Nanobody substitutions against a Gemmatimonadota IPT/TIG domain-containing protein

The starting design is a nanobody that lays its CDR2 across the strands of the target, an IPT/TIG domain-containing protein from Gemmatimonadota, while its CDR3 meets an adjoining loop.

Target sequence: MRRLGVLLLIGVLGACSDEGPVAGAGTLTATLTSPAGAEGAAVLTLFGDGLGAITAVGETEVHARTGDSSTRVVLVHPTGGSLSFAVAVADTTSPPTWVLEDVAGPDDVLRGDLSGYGVEFAR

Starting nanobody: QVQLVESGGGLVQAEGSLRLSCLVSGDILRPLYMGWYRQAPGKQREFVARIFRYGFTSYADSVRGRFTISKDNSKKTLYLQMGSLQPEDTAVYYCRLSSYTAYWGQGTQVTVSS

Folding the sequences together gives this model.
């Protein structure tokens, strides 16, 4: 999704987005991007100042434990599917950084290679 | 080689309780989670509960609040405490580990009479 950037783009290079990032506090939706498409569970660590509530999105069950400088997030899909969660942030233009620790498929087997995986944040 | 041995099943009256155990033996890589599945006659195997190595637990909606999963790493044993049992909980219960090679147990029969 192209960022809106409408406030910054006078239409020259902003042809593909209707909404840009908005500075300030808000909620971002994080989605695991998987080369396999559907997954059963994932564990990641989030880093960032001002991380707030982490809540469930869709069918994804979410468990989070906040430490001093990081938050561990466990995502579970009951039957296998897209893994997503919401996170409150101090500035929606500065999404958390992350480390993806583990992914298990719907068959409960750990993925051995995570190099094609990522986390996408959206407003 | 990893072996999973379930025990603790049996016949119980409705509203009763049982505790299932799963003894893990052999060379096991650190599982991400361990869990229980069940299969009723004529039905597909279904998820019951899982516990992550980080301590988080997840339950099927049909058992949430009635069943409790736990583990004892020193005894290499996974437990399922089942309370408020109903006839629809009748099934063979299987233990499972999640690792780079997922493992199944042999199963233990639970029968809940009305």
């Amino acid at each position: 999704m192209r960022r809106l950037g409408v406030l910054l783009l006078i239409g020259v290079l902003g042809a593909c987005s209707d909404e840009g990032p908005v500075a300030g506090a808000g909620t971002l939706t994080a989605t695991l991007t998987s080369p396999a498409g559907a997954e059963g569970a994932a564990v990641l660590t989030l880093f960032g100042d001002g991380l707030g509530a982490i809540t469930a999105v869709g069918e994804t069950e979410v468990h989070a434990r906040t430490g001093d400088s990081s938050t561990r997030v466990v995502l579970v899909h009951p039957t296998g599917g897209s893994l997503s969660f919401a996170v409150a942030v101090a500035d929606t233009t500065s999404p958390p950084t992350w480390v993806l620790e583990d992914v298990a498929g719907p068959d409960d087997v750990l993925r051995g290679d995570l190099s094609g995986y990522g986390v996408e944040f959206a407003r | 080689q990893v072996q999973l041995v379930e025990s603790g099943g049996g016949l119980v009256q409705a509203e009763g309780s049982l505790r299932l155990s799963c003894l893990v033996s052999g060379d096991i890589l650190r599982p991400l989670y361990m869990g229980w599945y069940r299969q009723a006659p004529g039905k597909q195997r279904e998820f019951v509960a899982r516990i992550f190595r980080y301590g988080f637990t997840s339950y099927a909606d049909s058992v949430r609040g009635r069943f409790t999963i736990s583990k004892d790493n020193s005894k290499k044993t996974l437990y399922l405490q089942m309370g408020s049992l109903q006839p629809e909980d009748t099934a063979v219960y299987y233990c499972r580990l999640s690792s780079y090679t997922a493992y199944w147990g042999q199963g233990t029969q639970v029968t809940v009479s009305s």

Every structure and binding verdict here comes from computation rather than experiment. Positions are numbered sequentially along each chain, not by an antibody scheme.

In CDR2, F52, Y54 and F56 cover a surface that includes target V43, H63, V74 and V76. In CDR1, L32 reaches target V43, D102 and L110. Binder Y33, Y37 and R96 converge on target D108, while S99 and Y100 hold target L110.

Each variant is built on the incumbent, the best design so far, and compared with it. Substitutions are always in the binder and carry forward only when the variant becomes the incumbent.

Problem: Is S58→G/Y100→L predicted to hold the target more firmly than the starting design does?

Solution: No, less firmly. Glycine has no hydroxyl to continue the hydrogen bond from CDR2's S58 to target E61. In CDR3, leucine still lies against target L110 but misses G112, which the longer tyrosine reached. Either loss could matter.

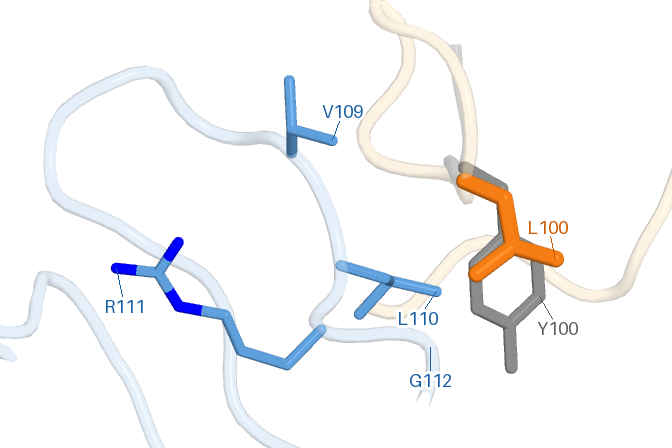
Y100→L beside target V109, L110, R111 and G112, with the old side chain gray, the new one orange and the target's residues blue. Each close-up shows one of several predicted models, with close polar atoms joined by dashes; only those that persist from model to model count as bonds in the text.

Problem: True or false: relative to the incumbent, R96→H/S99→R is expected to favor binding.

Solution: False; it is expected to disfavor binding. Histidine, shorter and mostly uncharged, gives up R96's salt bridge to target D108 and its hydrogen bond to the D107 backbone. R99 only grazes target D108, and the backbone bond to L110 disappears. The binder shifts, plausibly because CDR3 has lost these anchors.

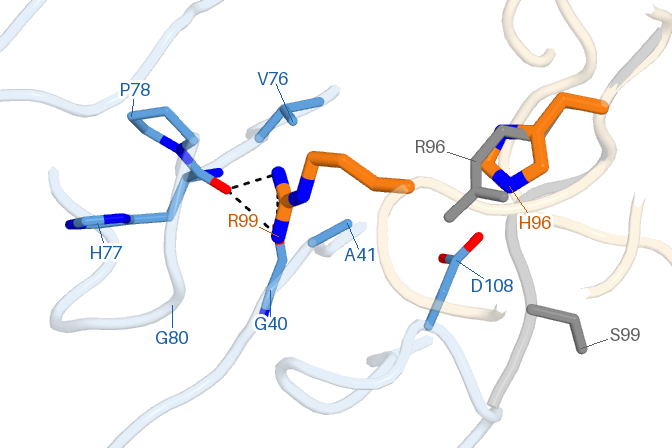
R96→H/S99→R, with the old binder laid onto the new pose, near target A41, V76, P78 and D108.

Problem: Is F56→V/S99→R tolerated without loss of predicted affinity?

Solution: No, the predicted loss is large. The variant has no reliable placement, so its contacts cannot be read. It removes a ring that covered target H63, A64, R65 and V74 and adds bulk beside L110, so both CDR2 and CDR3 may suffer.

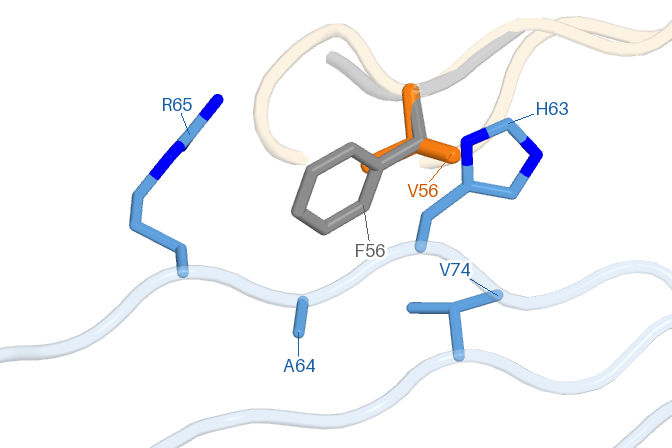
F56→V, laid onto the earlier design's pose, with target H63, A64, R65 and V74.

Problem: Does F56→I/T57→E leave modelled binding intact?

Solution: No, it impairs it. Isoleucine keeps target H63 and V74 but loses A64 and R65, suggesting that greasiness cannot replace a broad ring. E57 lacks the earlier backbone hydrogen bond to target H63 and brings a negative charge near E61. New contacts elsewhere do not compensate.

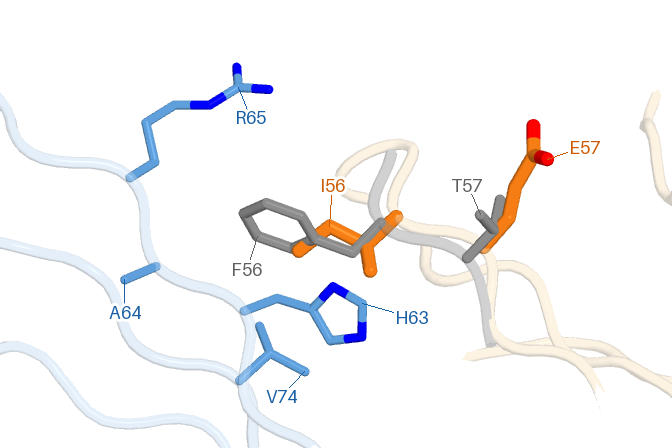
F56→I/T57→E facing target H63, A64, R65 and V74.

Problem: Would F52→Y/S98→G give a firmer predicted grip than the incumbent has?

Solution: No, a looser one. Tyrosine gains hydrogen bonds to target E61 and H63 but leaves A41, while glycine in CDR3 only skims target D108. The binder moves, and its Y37 loses a bond to target D108. Added hydrogen bonds may be worth little when they come with such rearrangement.

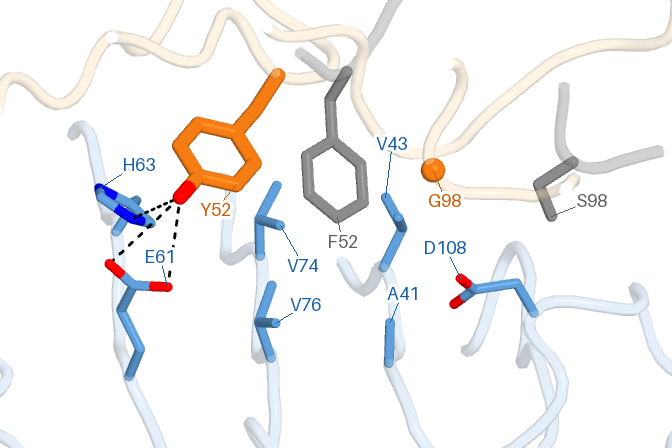
F52→Y/S98→G with target A41, E61, H63, V74, V76 and D108.

Problem: True or false: F56→K/T57→P should improve computed binding.

Solution: False; computed binding is far weaker. Flexible, charged lysine merely brushes target H63, abandoning the patch that phenylalanine covered. Position 57 loses its backbone bond to target H63, and proline, lacking an amide hydrogen, may also distort CDR2.

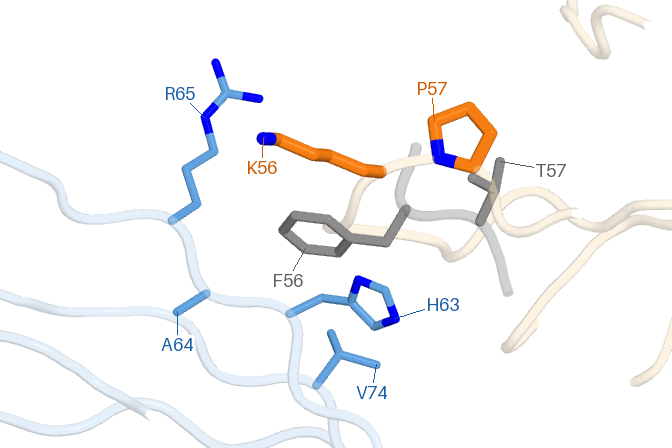
F56→K/T57→P opposite target H63, A64, R65 and V74.

Problem: Can the binder take Y33→S/F52→L without losing predicted affinity?

Solution: Yes, predicted affinity even improves, and this variant becomes the incumbent. In CDR1, serine gives up contact with target A104 but still hydrogen-bonds to D108. Leucine releases target A41 yet stays against V74 and V76, a natural match for an aliphatic side chain. Binder R30 now forms a salt bridge with target D102 and bonds to the target's E101 backbone. The smaller residues may let CDR1 settle differently, though neither can be credited alone.

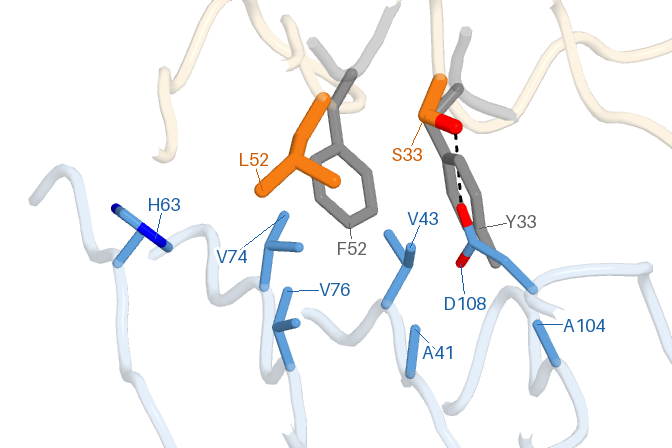
Y33→S/F52→L with target A41, V74, V76, A104 and D108.

Problem: Does I28→V/T101→E preserve modelled binding?

Solution: Yes, it is essentially untouched, and the incumbent stays. CDR1 position 28 makes no lasting target contact with either residue, and CDR3 position 101 only grazes target V109. Binder S33 loses its hydrogen bond to target D108 without evident net cost.

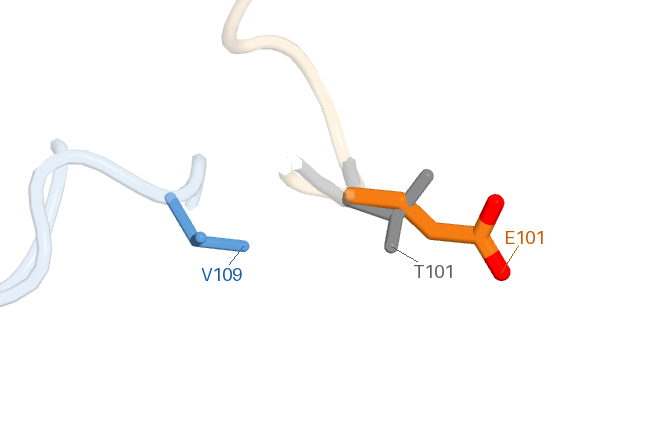
Binder T101→E near target V109.

Problem: Is the target predicted to be held more firmly with P31→I/T101→E?

Solution: Yes, more firmly, so both substitutions join the incumbent. The contacts do not explain the gain: CDR1 position 31 stays off the target, binder E101 still only skims target V109, and R96 loses its salt bridge to target D108. The previous variant also carried T101→E, so a change in CDR1 shape on replacing proline is a reasonable but untested guess.

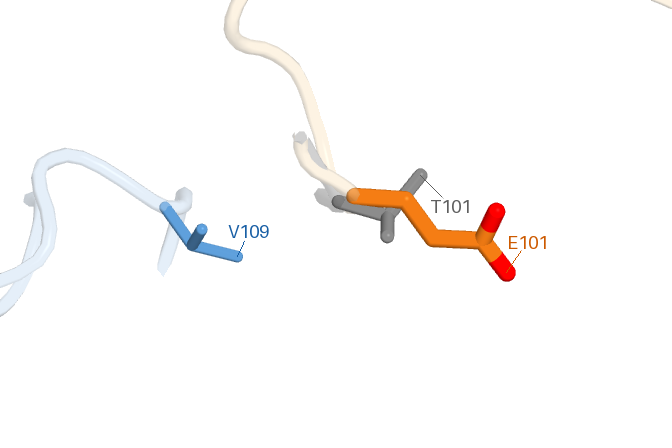
Binder T101→E near target V109, with the old binder laid onto the new pose.

Problem: True or false: L52→F/Y54→F is predicted to strengthen binding.

Solution: False; it is predicted to weaken it. F52 regains target A41, but position 54 pays a price. In the incumbent, Y54 hydrogen-bonds to target R72 and E101 and rests against V43, R72 and V74. Phenylalanine retains only the contact with target R72 and the backbone bond to R65, which hints that the hydroxyl helps seat the ring.

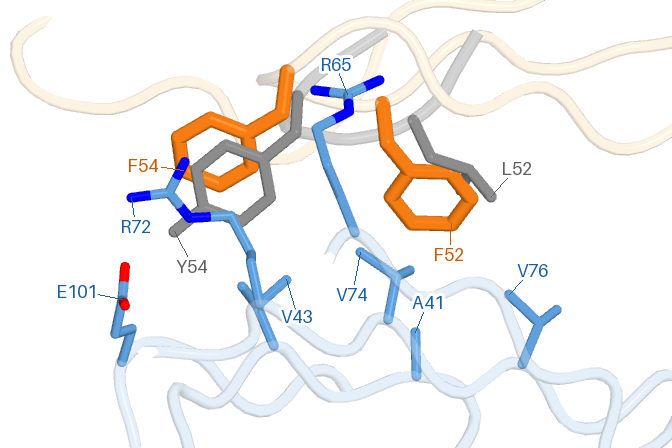
L52→F/Y54→F among target A41, V43, R65, R72, V74, V76 and E101.

Problem: Is S99→T/Y100→G tolerated, as far as predicted affinity goes?

Solution: No, predicted affinity falls sharply, and no trustworthy pose emerges. Glycine removes the ring that lay over target L110 and G112, while branched threonine might crowd the backbone pairing with L110. Both explanations are conjecture.

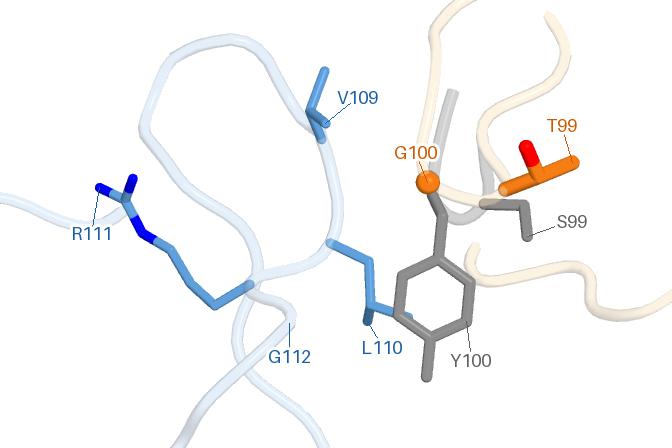
S99→T/Y100→G by target V109, L110, R111 and G112.

Problem: Does computed binding survive R96→K/S99→W intact?

Solution: No, it is badly impaired. Lysine trades arginine's bond to the target D107 backbone for a salt bridge with D108. W99 keeps the backbone bond to target L110, and binder L32 loses touch with target D108. These modest changes hardly explain so large a drop, though tryptophan's bulk may strain CDR3.

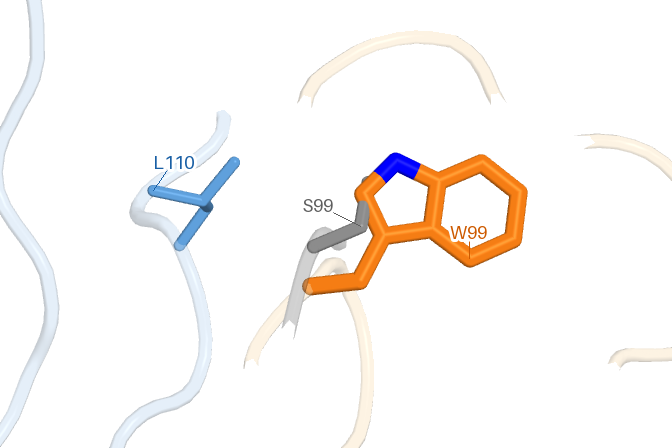
S99→W next to target L110.

Problem: Would Y54→D/S98→V be expected to bind more tightly than the incumbent?

Solution: No, far less tightly. Aspartate forms a salt bridge with target R72 but forfeits tyrosine's contacts with target V43, V74 and E101. Valine touches target D108 without serine's hydrogen bond to its backbone. Binder R53 also sits near the like-charged target R72. Charge pairing seems a poor exchange for the ring.

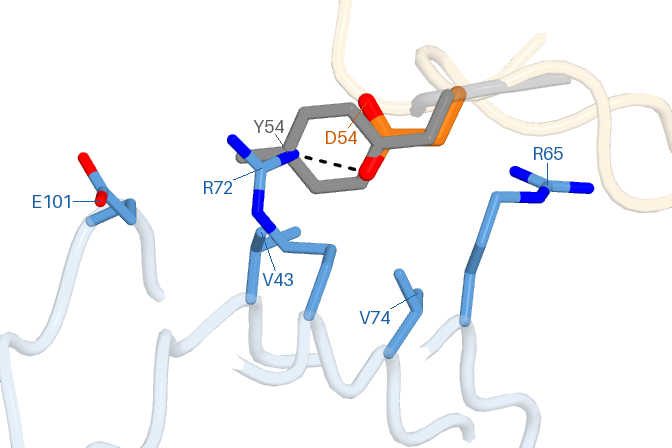
Y54→D with target V43, R65, R72, V74 and E101.

Problem: True or false: the predictions favor L52→Q/S58→L over the incumbent.

Solution: False; they strongly disfavor it. Polar glutamine keeps target V74 but loses V76. L58 reaches target V76 instead, at the cost of the hydrogen bond to E61. The chemistry looks reversed, with an amide facing valine and a hydrocarbon where a hydroxyl served an acid.

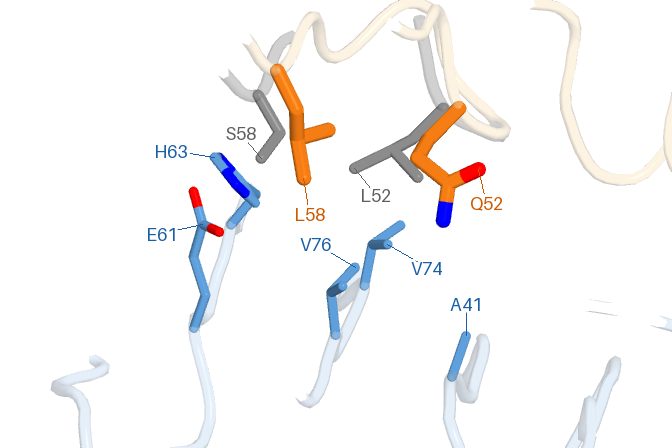
L52→Q/S58→L with target A41, E61, H63, V74 and V76.

Problem: Is Y54→F/S99→V accommodated with no loss of modelled affinity?

Solution: No, the modelled loss is large, and the binder cannot be placed with confidence. The hydroxyl that served target R72 and E101 is gone, and position 99 is again branched. Every replacement tried for S99 has accompanied a decline, though always alongside another substitution.

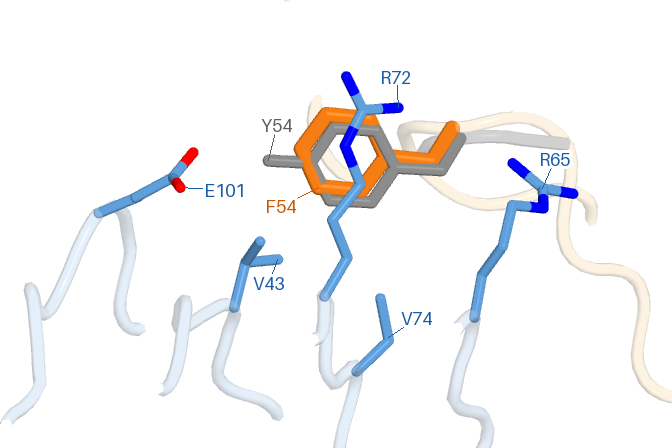
Y54→F facing target V43, R65, R72, V74 and E101.

Problem: Does F56→H/S58→K leave predicted binding unharmed?

Solution: No, it impairs it. The smaller, more polar histidine ring meets target H63 and V74 but not A64 or R65. Lysine bonds to the target P78 backbone rather than pairing with E61. Binder L52 also comes away from target V74 and V76, suggesting that CDR2 sits less snugly.

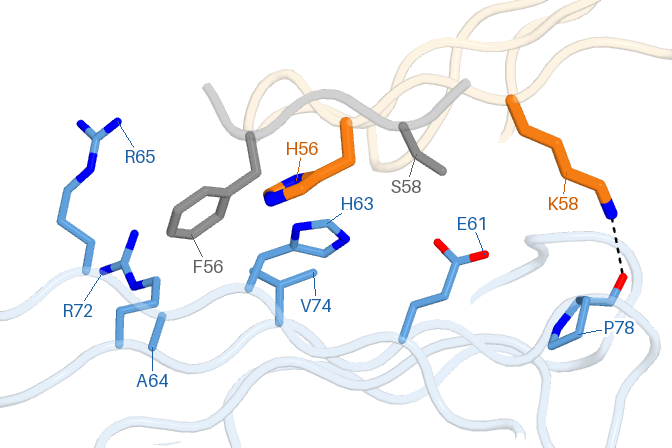
F56→H/S58→K with target E61, H63, A64, R65, V74 and P78.

Problem: Is M34→I/T57→L predicted to bind more firmly than the incumbent?

Solution: Yes, more firmly, and it becomes the incumbent. CDR1 position 34 stays clear of the target, and position 57 only brushes target H63 before and after. Contacts offer no explanation, so any benefit may lie in how the binder supports its own loops.

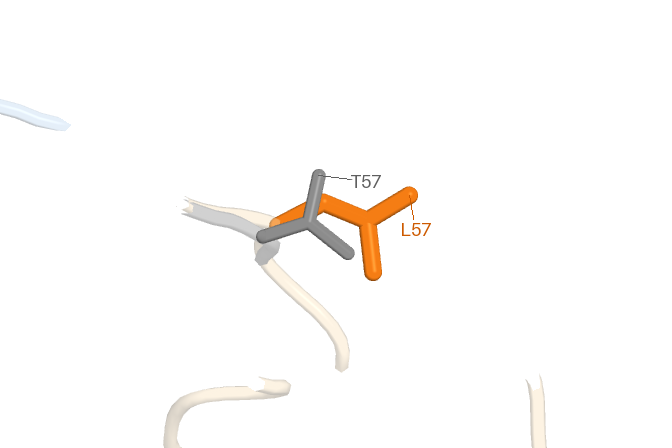
T57→L, with no target residue close enough to be drawn.

The best design overall carries P31→I/Y33→S/M34→I/F52→L/T57→L/T101→E. It is predicted to bind far better than the start, and its modelled interface is a confident one.

Final nanobody: QVQLVESGGGLVQAEGSLRLSCLVSGDILRILSIGWYRQAPGKQREFVARILRYGFLSYADSVRGRFTISKDNSKKTLYLQMGSLQPEDTAVYYCRLSSYEAYWGQGTQVTVSS

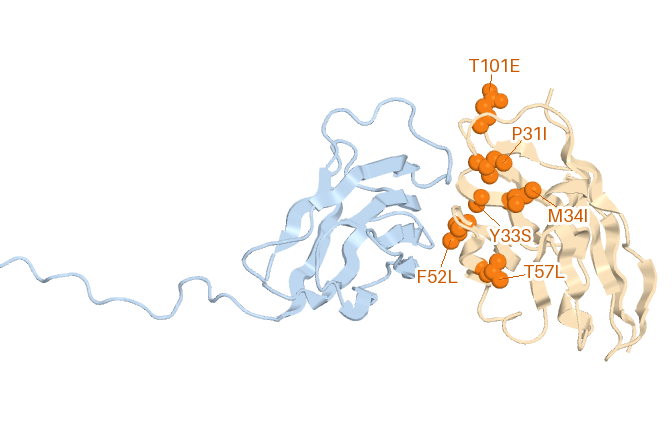
The final complex, with the target pale blue, the binder pale orange and the side chains that differ from the start as orange spheres.

Since substitutions came in pairs, preferences at single positions remain inferences. On the target's strands, the predictions favor leucine at binder position 52 against target V74 and V76, tyrosine at 54 over target V43 and R72, and phenylalanine at 56 across target H63 to R65 and V74. They also favor a small hydroxyl at 58 for target E61.

Around the target's loop, they favor serine at 99 pairing with the target L110 backbone, tyrosine at 100 covering target L110 to G112, and arginine at 96 reaching the target D107 backbone. In the best design, binder L32 adds nonpolar contact with target A41 and L110, R30 and R53 pair with target D102, and R50 pairs with target D108.

The predictions argue against shrinking the rings at binder positions 54, 56 and 100, removing the hydroxyls at 54 and 58, putting a polar residue at 52, or enlarging 99. They favor keeping these anchors while exploring the fringe, where positions such as 31, 33, 34 and 57 changed in the variants that improved.